The target is an Lrp/AsnC family transcriptional regulator (leucine-responsive regulatory protein) from Variovorax.

Target sequence: MKTGTLDRIDQCILAALQADASLQNQTLAERVNLSPSACLKRVQRLRRAGVIRQEVAILDAARVGFPVLVISRVSLRSTAREAIQAFERKVQALPQVLQCHCVAGETDFVLVICARSLPEYQAFAQQQLGDALELKSYSSDVVLSTTKFTTQLPLDTARPAGA

Starting binder: SDERDEAIAKAKKQVEVYKNLRFGNTPDGKKVKKALDKYLDKAIKLLQAAIESDDDDEALELLEEVGEALNNFAEEFAEMNEAVQKKAKKN

Every structure and binding outcome described here is a computational prediction, with no measurement behind it.

The first step makes A74W and Q85G in the binder's third helix, and the design comes out far behind in the prediction. Ala74 originally sits against target Pro119, while Gln85 grazes target Ala62 and Pro67. The mutant has no reliable bound arrangement to inspect. Tryptophan may be too large for the space, or glycine may loosen the helix. The starting design remains the incumbent, the best so far.

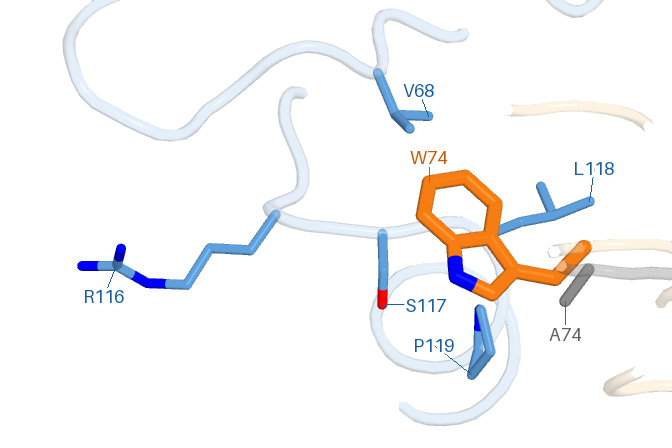
A74W near target Leu118 and Pro119, with the old side chain gray, the new one orange and target residues blue. In every panel, a dashed line is a polar contact in that particular model; only those that persist from model to model count as bonds in the text.

Next come V17I in the first helix and R22H in the loop after it. The prediction puts this pair about level, so neither is kept. Isoleucine covers target Gln122, Ala125 and Gln126 just as valine does. Histidine trades arginine's salt bridge to target Asp141 for a hydrogen bond and removes a positive charge near target Arg73, effects that may cancel. The loop's backbone hydrogen bonds to target Ser140 and Val142 persist.

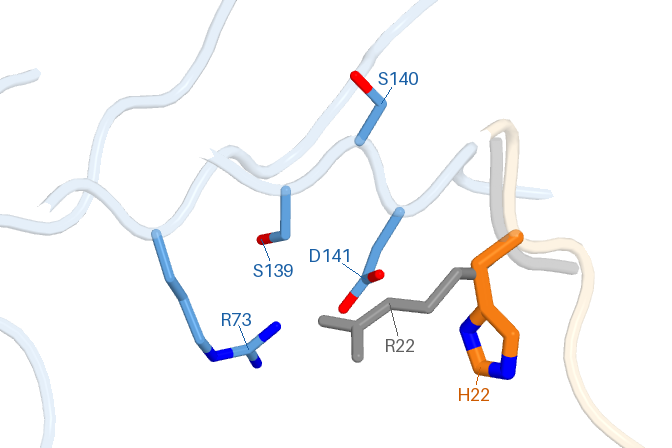
R22H with target Arg73, Ser140 and Asp141.

With V84I, in the third helix, the design comes out ahead in the prediction. Valine hardly reaches Leu144, in a target loop, whereas isoleucine rests against it. The extra carbon probably buries more of that nonpolar side chain. This design becomes the incumbent.

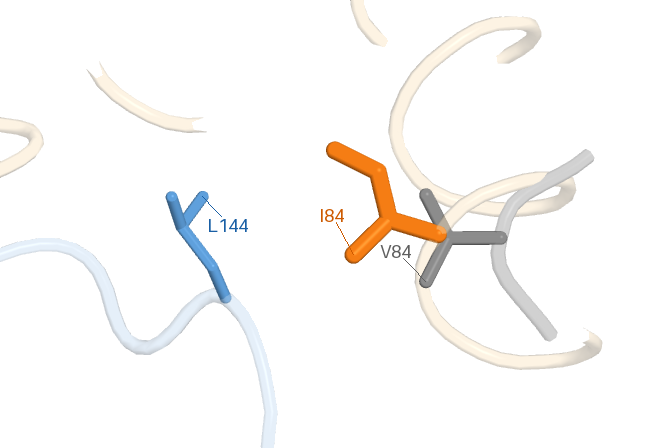
V84I beside target Leu144.

Combining the loop mutation R22L with the reversal I84V leaves the design behind in the prediction. Leu22 keeps the backbone hydrogen bonds but cannot form a salt bridge with target Asp141, and Val84 falls short of target Leu144 again. Binder Lys13 gains a salt bridge to target Asp131. Undoing the previous gain could explain the result by itself, so it says little about Leu22. Both mutations are dropped.

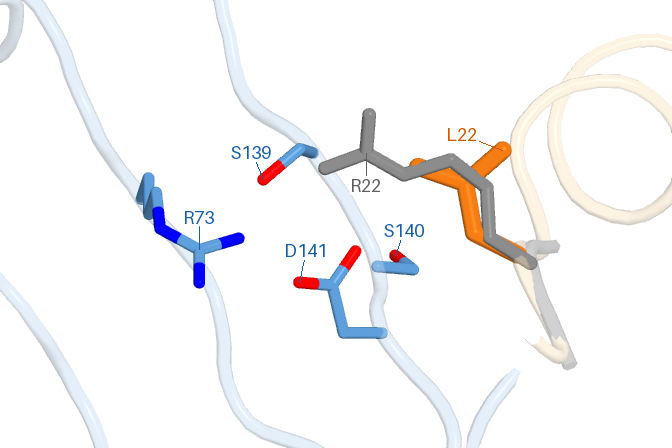
R22L with target Arg73, Ser140 and Asp141.

K13M in the first helix and F77K in the third come out far behind in the prediction. In the incumbent, Lys13 leans on target Gln126 and Phe77 covers target Leu118 and Val142, but the mutant cannot be placed on the target with confidence. Burying a charge among nonpolar side chains is costly, which makes Lys77 the likelier cause, although this step does not isolate it.

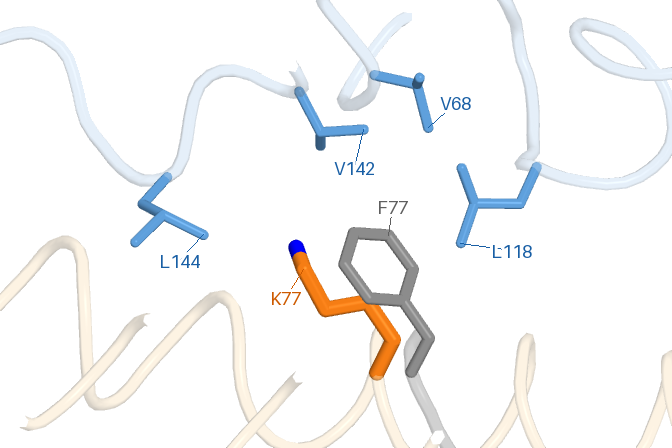
F77K with target Leu118, Val142 and Leu144.

The prediction barely changes with K10L and K13S, both in the first helix, and the incumbent stays. Position 10 only brushes target Gln126 before and after, and Ser13 maintains the contact Lys13 makes with that residue. Neither positive charge seems necessary.

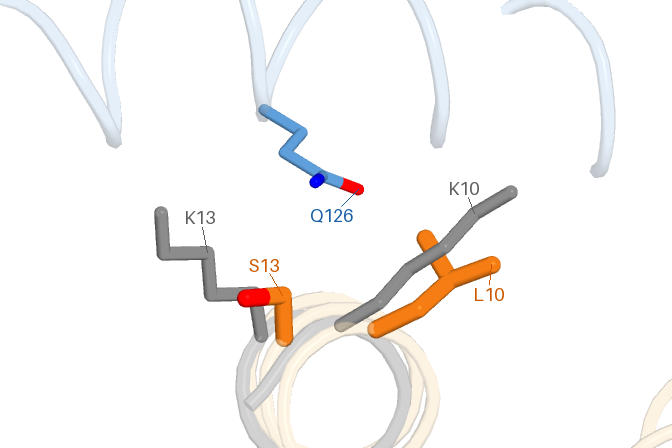
K13S and K10L near target Gln126.

The following step pairs K10S in the first helix with N81H in the third, and it comes out ahead in the prediction. Ser10 remains at the fringe of target Gln126. Asn81 hydrogen-bonds to the backbone of target Pro67, whereas His81 bonds to the backbone of target Val143 and Leu144 and lays its ring against Leu144. A ring that offers both polar groups and a flat surface suits this loop, so histidine is the more plausible source of the gain. Both mutations join Ile84 in the incumbent.

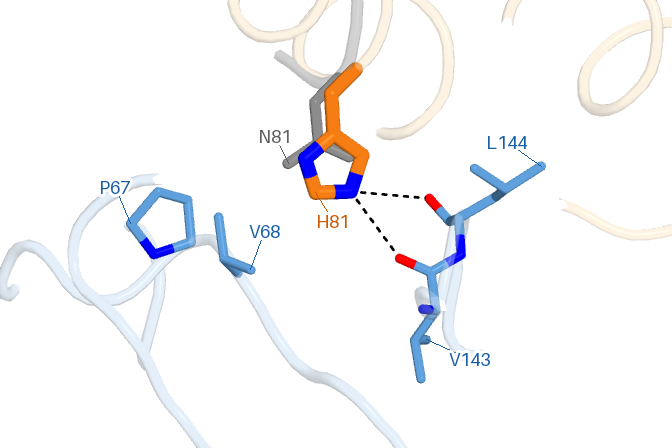
N81H with target Pro67, Val143 and Leu144.

L21M and R22S, neighbors in the binder loop, also put the design ahead in the prediction, and both are carried forward. Like leucine, Met21 nestles among target Leu118, Tyr121 and Val142, where its flexible chain may fit more easily. Ser22 gives up arginine's salt bridge to target Asp141 and hydrogen bond to target Ser139, but avoids the like charge of target Arg73. The backbone pairing with the target strand survives, and binder Asn20 gains a hydrogen bond to the backbone of target Tyr138. The credit cannot be divided, but the salt bridge is evidently dispensable.

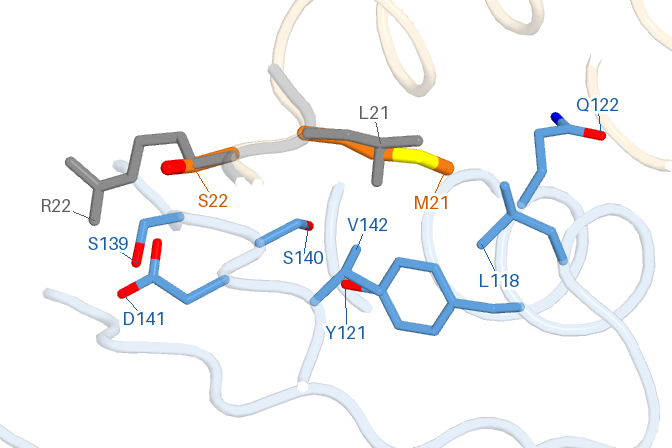
R22S and L21M with target Leu118, Tyr121, Asp141 and Val142.

H81W, in the third helix, finishes about even with the incumbent in the prediction. Tryptophan gives up histidine's contacts with target Val143 and Leu144 and lies against target Ala62 and Pro67, while binder Gln85 picks up a hydrogen bond to the Leu144 backbone. One set of interactions seems to substitute for the other. His81 stays.

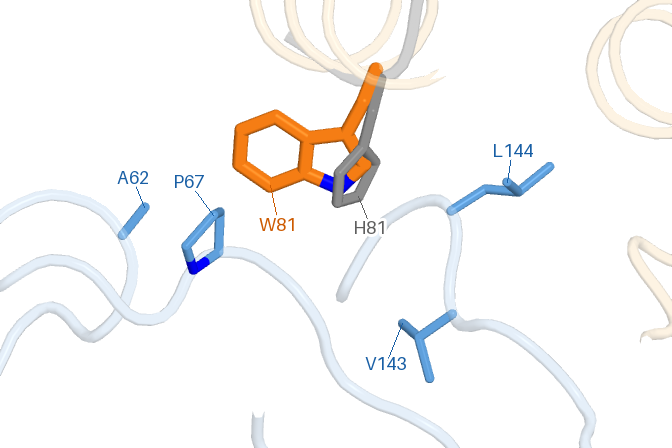
H81W with target Ala62, Pro67, Val143 and Leu144.

For K13G, in the first helix, the predicted outcome is essentially unchanged. Without a side chain, the position nearly loses touch with target Gln126, and binder Asn20 settles against target Tyr138. Together with the earlier serine, this suggests that Lys13 contributes little, though it remains in the incumbent.

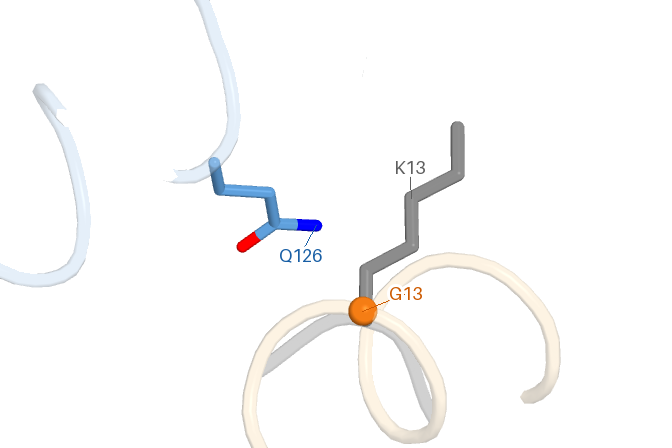
K13G near target Gln126.

A lone F77I mutation in the third helix sends the design far behind in the prediction. Phenylalanine spans target Leu118 and Val142, but isoleucine reaches only Leu118, and binder Tyr18 loses its own contact with Leu118. Being hydrophobic is apparently not enough: the long, flat ring seems to bridge the target's helix and strand while supporting the packing around it. Phe77 is retained.

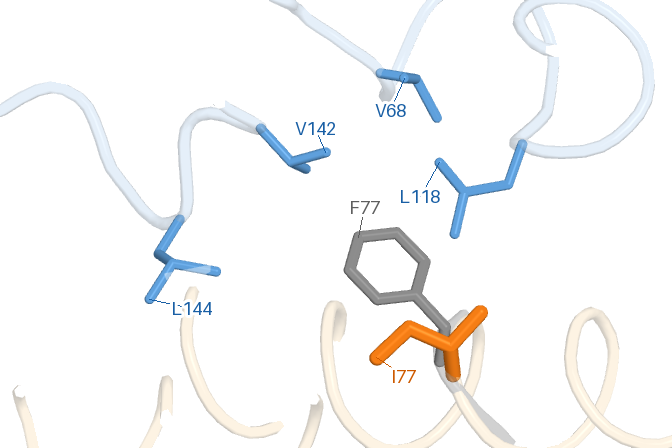
F77I with target Leu118, Val142 and Leu144.

When V17S in the first helix accompanies G29H in the second, the design comes out far behind in the prediction. Serine keeps valine's contact with target Gln122 but loses Ala125 and Gln126. His29 meets target Leu144, which glycine only skims, and binder Val32 reaches it too. Binder Met21 adds a contact with target Gln122, and the Lys13 salt bridge to target Asp131 returns. These additions do not rescue the design. Lost nonpolar cover at position 17 is a reasonable explanation, though crowding by histidine could contribute.

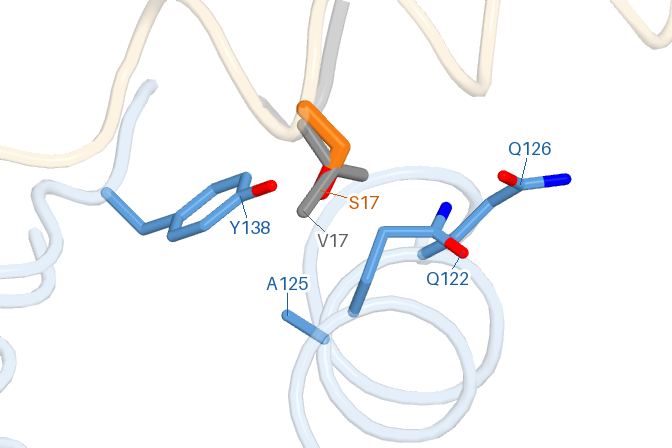
V17S with target Gln122, Ala125 and Gln126.

K38Y, in the second helix, makes no real difference to the prediction and is not adopted. Neither side chain makes lasting contact with the target, so the aromatic ring has nothing there to bury.

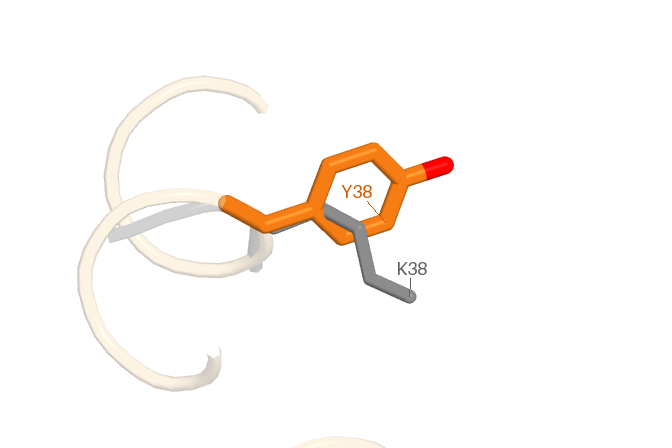
K38Y, with no target residue close enough to be drawn.

The design falls behind in the prediction with A74P, in the third helix. Both residues touch target Pro119, so the contacts do not explain the loss. Proline lacks the backbone NH needed within a helix and may distort the stretch carrying binder Phe73 and Phe77. Ala74 stays.

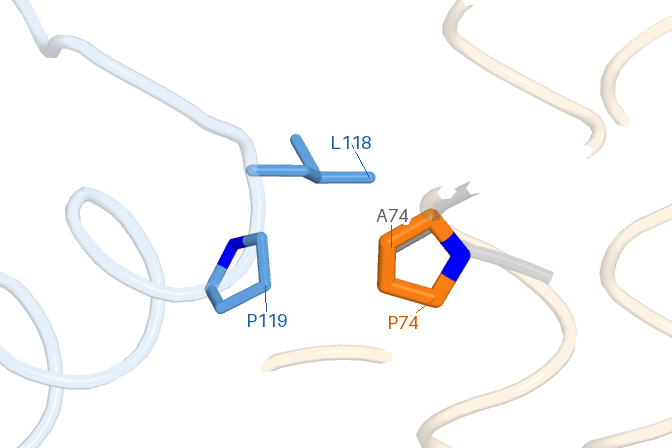
A74P beside target Leu118 and Pro119.

E16F in the first helix plus N71D in the third yields roughly a tie in the prediction. Phe16 reaches target Tyr138, which glutamate does not engage, and Asp71 loses asparagine's faint contact with target Pro119. Binder Lys13 again pairs with target Asp131, while binder Val17 slips off target Ala125. The gains and losses may offset each other, and the incumbent stands.

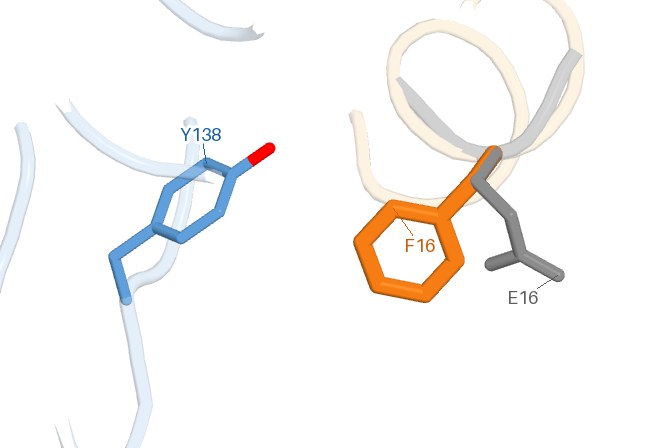
E16F near target Tyr138.

The loop mutation F23T comes out behind in the prediction. Phenylalanine lies against target Val142, while threonine finds no stable partner, and binder Met21 loses target Leu118 and Tyr121. Binder Asn20 trades its hydrogen bond to target Tyr138 for side-chain packing there and a backbone bond to target Ser140, and binder Ser22 bonds to target Asp141. The new polar contacts seem unable to replace a ring that helps seat the loop, and Phe23 is kept.

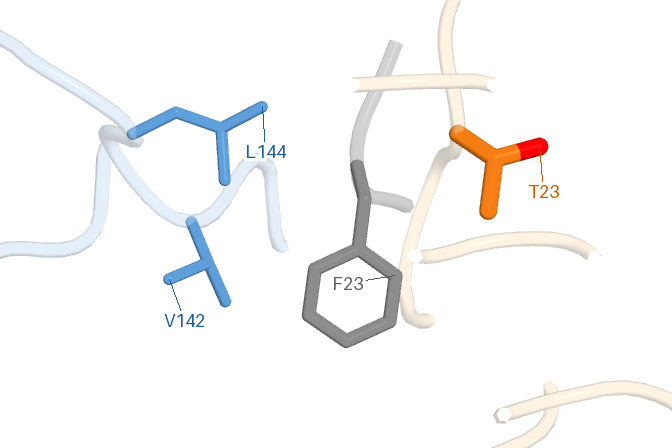
F23T with target Val142 and Leu144.

Trying N20Y at the end of the first helix with M21V in the loop puts the design behind in the prediction. Tyr20 loses the hydrogen bond to the target Tyr138 backbone and only grazes target Ser140. Val21, shorter than methionine, leaves target Leu118 and Tyr121 and just skims Ser140 and Val142. Binder Val17 loses target Ala125, though binder Lys13 gains the bridge to target Asp131. Either mutation could be responsible, and neither is kept.

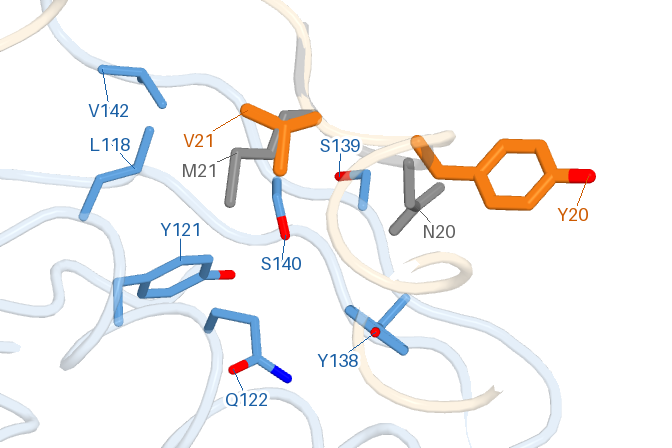
M21V and N20Y with target Leu118, Tyr121, Tyr138 and Val142.

V17Q in the first helix and A88G in the third land far behind in the prediction. Gln17 preserves valine's contacts and even adds a hydrogen bond to target Tyr138, but binder Tyr18 comes away from target Leu118. Gly88 loses alanine's slight touch on target Ser145. A longer, polar residue may displace the first helix, or glycine may weaken the third; the contacts do not settle which.

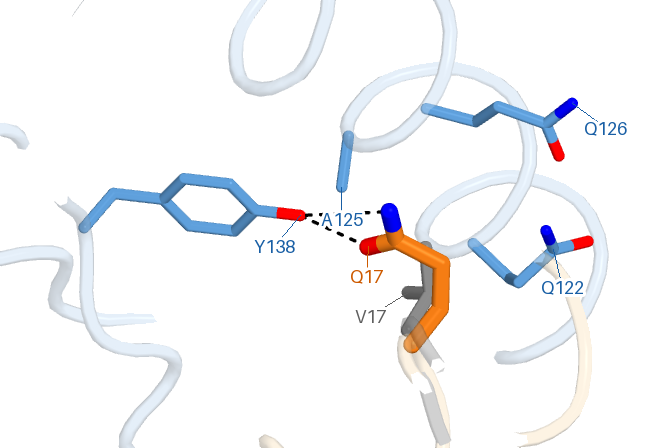
V17Q with target Gln122, Ala125, Gln126 and Tyr138.

The best design overall carries K10S, L21M, R22S, N81H and V84I. It comes out far ahead of the start in the prediction, with a confidently modelled interface.

Final binder: SDERDEAIASAKKQVEVYKNMSFGNTPDGKKVKKALDKYLDKAIKLLQAAIESDDDDEALELLEEVGEALNNFAEEFAEMHEAIQKKAKKN

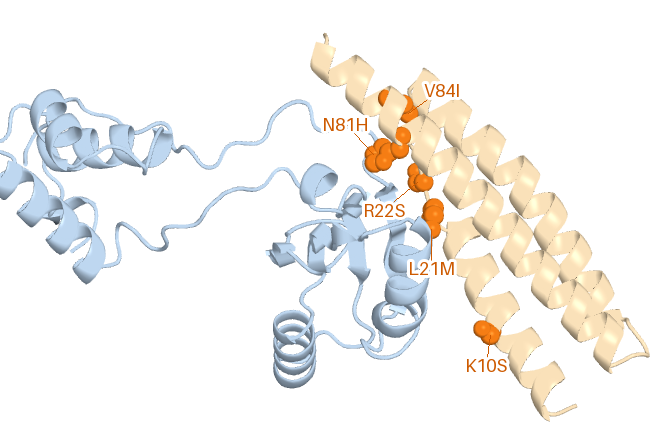
The final complex, with the target pale blue, the binder pale orange and side chains changed from the start as orange spheres.

The predictions favor a binder that covers the target's nonpolar patch of Leu118, Tyr121 and Val142. That means aromatic rings at binder positions 77 and 23 and a long hydrophobic residue such as methionine at 21. Binder Tyr18 and Phe73 also contact Leu118, although neither is varied. Against the target helix, valine or isoleucine suits binder position 17 and alanine suits 74. Along the target strand, binder position 22 supplies backbone hydrogen bonds and needs no charge, with Asn20 adding a bond nearby. At the target loop around Leu144, the predictions favor isoleucine at binder position 84 and histidine at 81, where tryptophan does about as well.

Binder positions 10, 13, 16 and 38 appear tolerant. The predictions argue against smaller side chains at 23 and 77 and proline at 74. Less certainly, because the mutations come in pairs, they disfavor charge at 77, polar residues at 17, a short side chain at 21 and great bulk at 74. Extra hydrogen bonds or salt bridges do not appear to make up for disturbing the nonpolar center.